Engineer: The site on this universal stress protein from an Acidimicrobiales bacterium combines an exposed strand edge with a helix carrying both greasy and acidic side chains. How does a nanobody satisfy backbone, hydrocarbon and charge at once?

The target sequence is: MSTDILVGIDGSENSESAFEWALDEAGFRGARVRAVLTWTYLGQSGSKLGPLATEVDAQNLLVEIVDRVAGDRAELVDAVTVNDLPAAGLLDQAASGVAMVVVGSRGLGGVKGLVLGSVSRTMVERSPVPVVVVPDRVKD

The starting nanobody, numbered sequentially and not by an antibody scheme, is: QVQLQESGGGLVQAGGSLRLSCAASGSVTSNNPMGWYRQAPGKQREFVAISYGGARFSAGSVKGRFTISRDNAKNTVYLQMNSLEPEDTAVYYCNVYRGGANYWGQGTQVTVSA

Analyst: Every structure and outcome here is computed, and none is measured. At the start, binder residues Arg56 and Ser58 in CDR2, with framework Gly60, pair their backbone with the target strand at Val77, Ala79 and Thr81. Binder Phe57, Tyr52 and Phe47 lie against the neighbouring helix.

Engineer: How would you categorise Y52F, in CDR2?

Analyst: Affinity-reducing, by prediction. Binder Tyr52 rests on target Val63. Phe keeps that contact and reaches target Asp67, while binder Tyr37 gains a hydrogen bond to target Gln59. These contacts don't explain the decline, and Tyr stays.

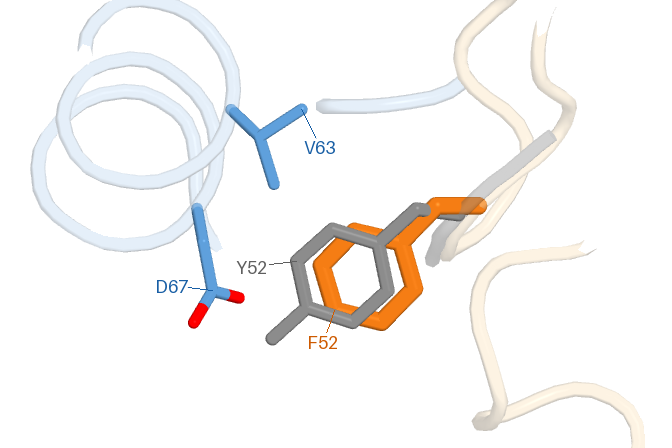
Y52F beside target Val63 and Asp67, with the old side chain gray, the new one orange and target residues blue. Only one of the repeated predictions is pictured each time, with dashes for its possible hydrogen bonds; only those that persist from model to model count as bonds in the text.

Engineer: After A55M+S58Q, both in CDR2, does the nanobody bind more or less avidly?

Analyst: Far less avidly, the predictions say. Binder Ala55 sits against target Ala74, and Ser58 pairs with target Ala79 and Thr81. The variant has no reliable placement. Larger side chains may crowd the strand edge, but neither substitution can be blamed individually.

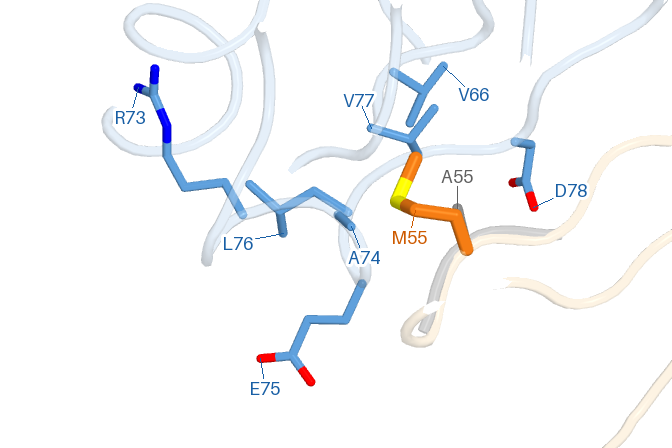
A55M laid onto the earlier design's pose, near target Val66, Ala74, Glu75 and Val77.

Engineer: Would G53A be preferred over the best design so far?

Analyst: No, predicted binding is about the same. Gly53 in CDR2 only grazes target Ala74, and Ala merely brushes Ala74 and Glu75. Binder Ser58 adds a hydrogen bond to target Thr81, without evident benefit. Gly stays.

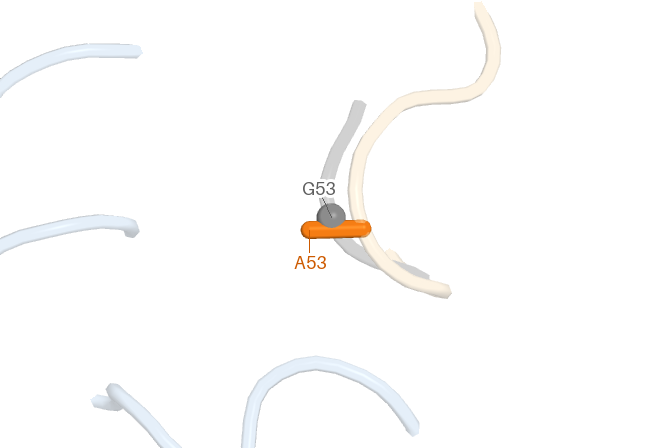
G53A, with no target residue close enough to be drawn.

Engineer: Is the binder improved by A55S?

Analyst: It appears not; predicted binding worsens sharply. The methyl of binder Ala55 meets target Ala74, whereas the Ser variant finds no dependable docking. Perhaps a hydroxyl there gives up water without gaining a hydrogen-bond partner.

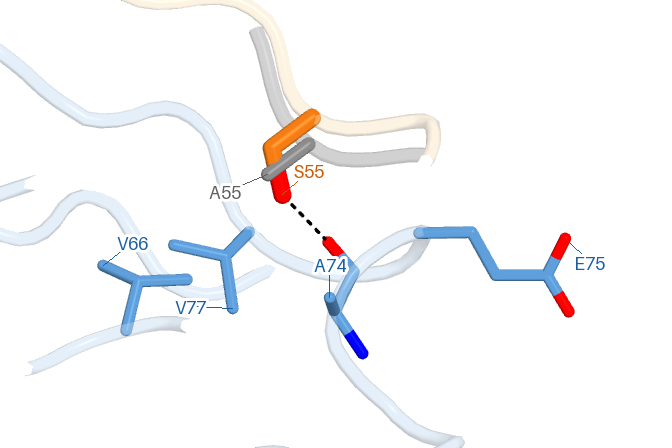
A55S near target Val66, Ala74, Glu75 and Val77.

Engineer: How does A55G+F57L change binding?

Analyst: It severely erodes predicted binding. Phe57 in CDR2 covers target Leu62, Val63, Val66 and Ala79, bridging helix and strand. Leu is smaller, and Gly removes the methyl facing target Ala74. Either loss of nonpolar surface could explain why the docking becomes uncertain.

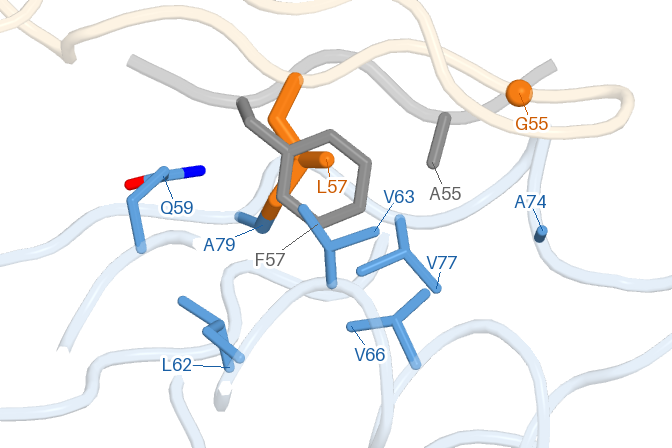
A55G+F57L among target Leu62, Val63, Val66, Ala74 and Ala79.

Engineer: Where does Y52I+S58N fall?

Analyst: Strongly affinity-reducing, as modelled. The binder trades its ring on target Val63 for a branched chain and alters a strand-pairing residue. Asn often suits strands poorly, but without a trustworthy complex, the cause stays open.

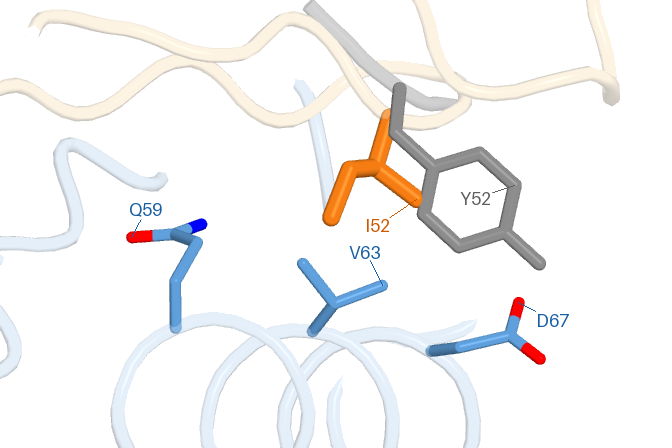
Y52I laid onto the earlier design's pose, near target Gln59, Val63 and Asp67.

Engineer: Is binding more or less avid after G53K?

Analyst: More avid, by prediction. Where Gly hardly reaches target Ala74, Lys forms a salt bridge with target Asp67. Since Ala made no difference, the gain probably comes from reach and positive charge. This becomes the best design so far, and its Tyr52 also hydrogen-bonds to Asp67.

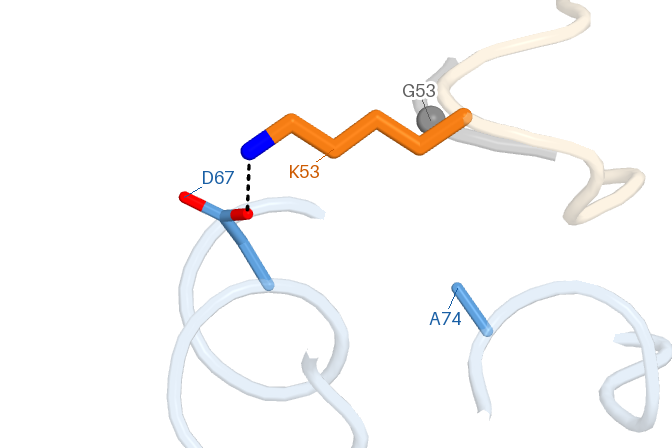
G53K with target Asp67 and Ala74.

Engineer: Would Y52K+R56F be preferred over that design?

Analyst: No, the Lys53 design is predicted to bind far better. The variant, which cannot be placed with confidence, gives up the ring on target Val63 and the salt bridge from binder Arg56 to target Asp78. Removing Arg56's positive charge from beside target Arg32 evidently doesn't compensate.

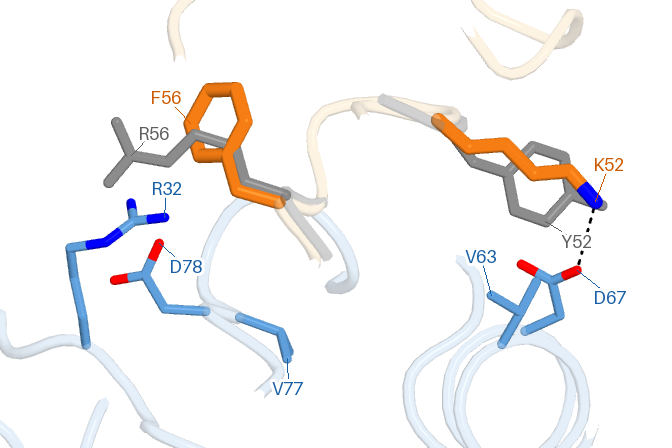
Y52K+R56F near target Arg32, Val63, Asp67, Val77 and Asp78.

Engineer: Does S58Y improve the binder?

Analyst: It appears not; predicted binding hardly changes. Tyr keeps the backbone pairing with target Ala79 and Thr81, which suggests the main chain matters most here. Added hydrogen bonds, including binder Ala55 to target Ala74 and binder Gly60 to target Glu55, bring no net gain. Ser stays.

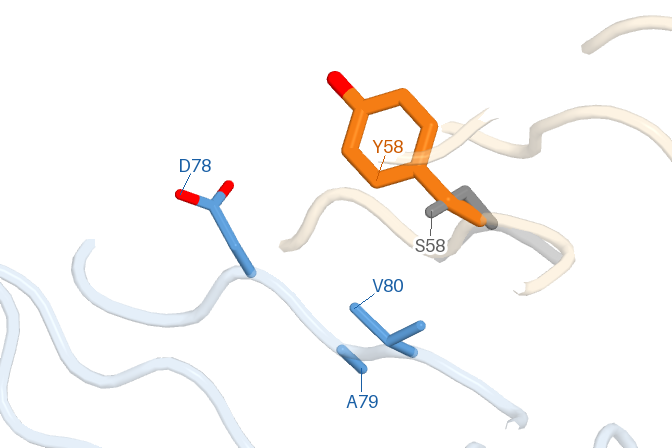
S58Y beside target Asp78, Ala79 and Val80.

Engineer: What does A55W do to binding?

Analyst: It erodes it heavily, in the prediction. The close fit of binder Ala55 against target Ala74 gives way to an unresolved docking. The indole is probably too large; together with the Ser result, that suggests a small, nonpolar space.

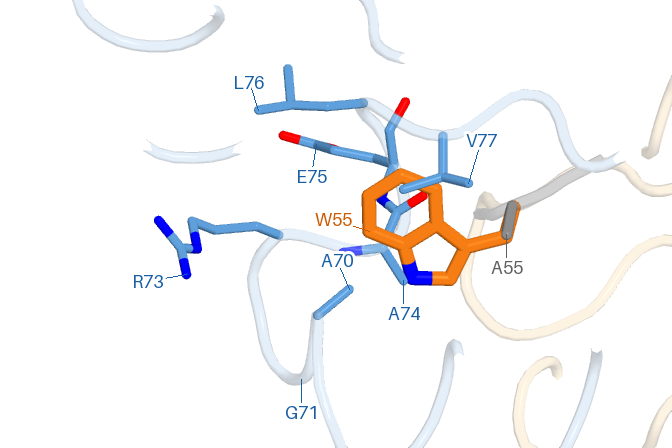
A55W laid onto the earlier design's pose, near target Ala70, Arg73, Ala74 and Val77.

Engineer: How would you categorise P33L+Y52F?

Analyst: Affinity-enhancing, as computed. Pro33 in CDR1 has no lasting target contact, but Leu reaches target Val63. Phe52 still touches target Val63 and Asp67, though it loses the hydrogen bond to Asp67. A fuller hydrophobic cover over Val63 may be the reason. Y52F alone fared worse earlier, but that was before Lys53, so Leu33 cannot take sole credit. Both substitutions join Lys53 in the best design so far.

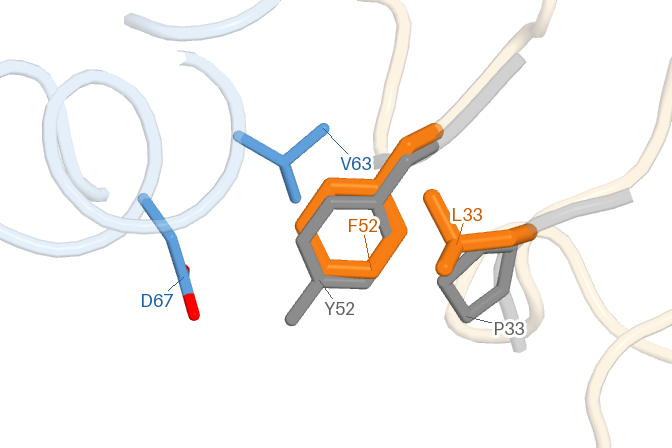
P33L+Y52F with target Val63 and Asp67.

Engineer: Does A101R, in CDR3, make binding more or less avid?

Analyst: Apparently neither; predicted binding looks unchanged. Neither Ala nor Arg holds a contact with the target, so the charge presumably has nothing to act on. Ala stays.

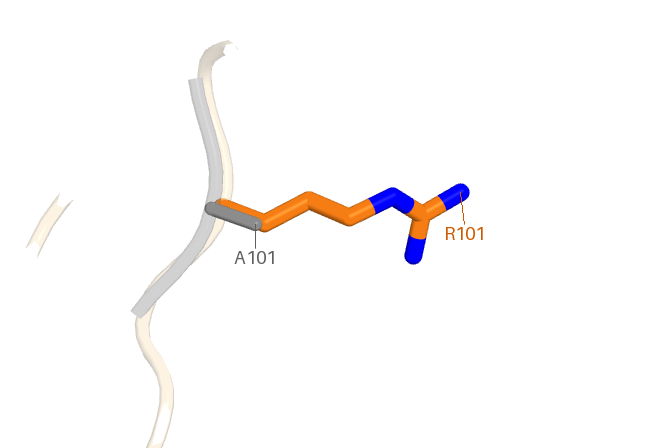
A101R, with no target residue near enough to be shown.

Engineer: Would L33F+R56V be preferred over the best design so far?

Analyst: No, it is expected to bind far worse, and no convincing complex emerges. Phe may overcrowd the place where Leu33 meets target Val63, and Val cannot replace Arg56's salt bridge to target Asp78. Their effects cannot be separated.

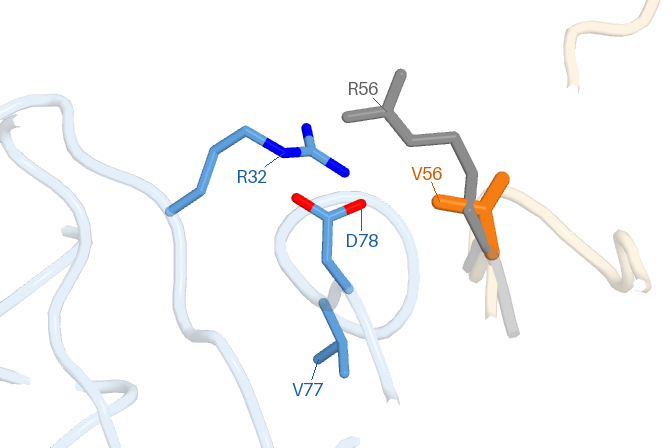
R56V laid onto the earlier design's pose, near target Arg32, Val77 and Asp78.

Engineer: Is the binder improved by I50F+F57R?

Analyst: It appears not; modelled binding drops steeply, leaving the placement uncertain. Ile50 in CDR2 only skims target Gln59, while Phe57 fills the greasy patch around target Leu62 and Val66. Burying Arg there is plausibly costly, though the added bulk of Phe50 may contribute.

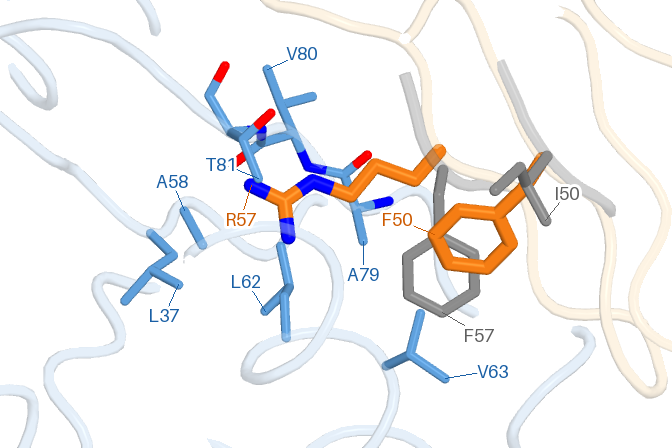
I50F+F57R laid onto the earlier design's pose, near target Leu62, Val63, Ala79 and Thr81.

Engineer: How does S58Y change binding with Leu33 and Phe52 present?

Analyst: It leaves predicted binding about as is, although the nanobody shifts. Tyr58 loses steady contact with the target, Ala55 leaves target Ala74, and Arg56 moves away from target Arg32 and loses its backbone bond to Val77. Binder Leu33, Tyr37 and Ile50 gain contacts with target Asn60, Val56 and Val63, respectively, which may offset those losses. Ser stays.

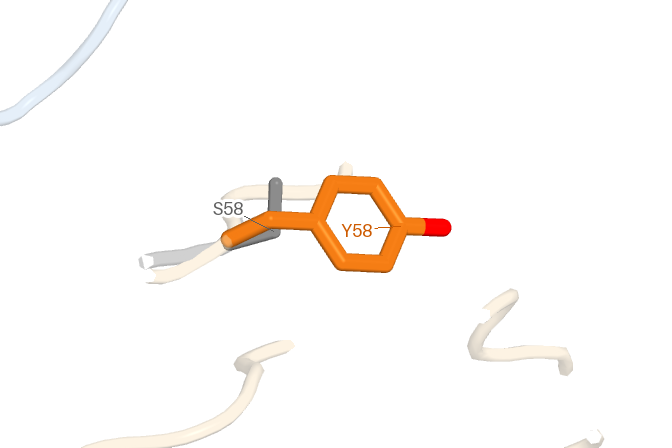
S58Y with the old binder laid onto the new pose, and no target residue close enough to be drawn.

Engineer: Which design comes out best overall?

Analyst: The one carrying P33L+Y52F+G53K. Its interface is confidently modelled, and it is predicted to bind far better than the start.

Its sequence is: QVQLQESGGGLVQAGGSLRLSCAASGSVTSNNLMGWYRQAPGKQREFVAISFKGARFSAGSVKGRFTISRDNAKNTVYLQMNSLEPEDTAVYYCNVYRGGANYWGQGTQVTVSA

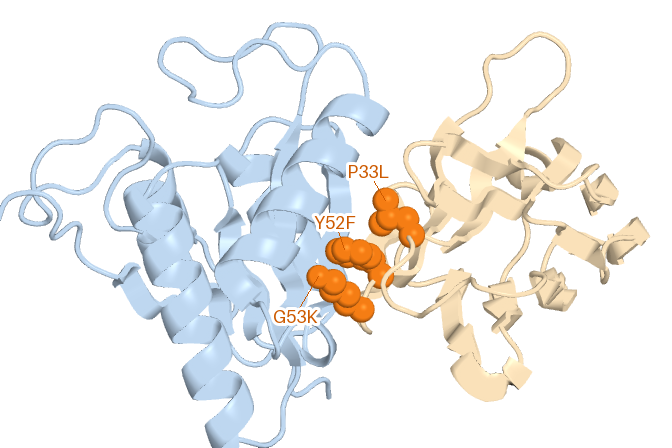
The final complex, with the target pale blue, the binder pale orange and side chains that differ from the start as orange spheres.

Engineer: So what does this target want from a binder?

Analyst: The predictions favor backbone pairing from binder positions 56, 58 and 60 along target Val77, Ala79 and Thr81. Beside that, they favor hydrophobic cover of the helix: Phe57 over the patch around Leu62 and Val66, Leu33 with Phe52 on Val63, and Phe47 against Glu55 and Gln59. Positive side chains suit the target's acids, with Lys53 reaching Asp67 and Arg56 reaching Asp78. Binder position 55 appears to need the small, nonpolar Ala, so avoid polarity or bulk there. Replacing Arg56 or Phe57 also looks risky, although both were changed only alongside other substitutions. Ala53, Tyr58 and Arg101 offer no predicted gain.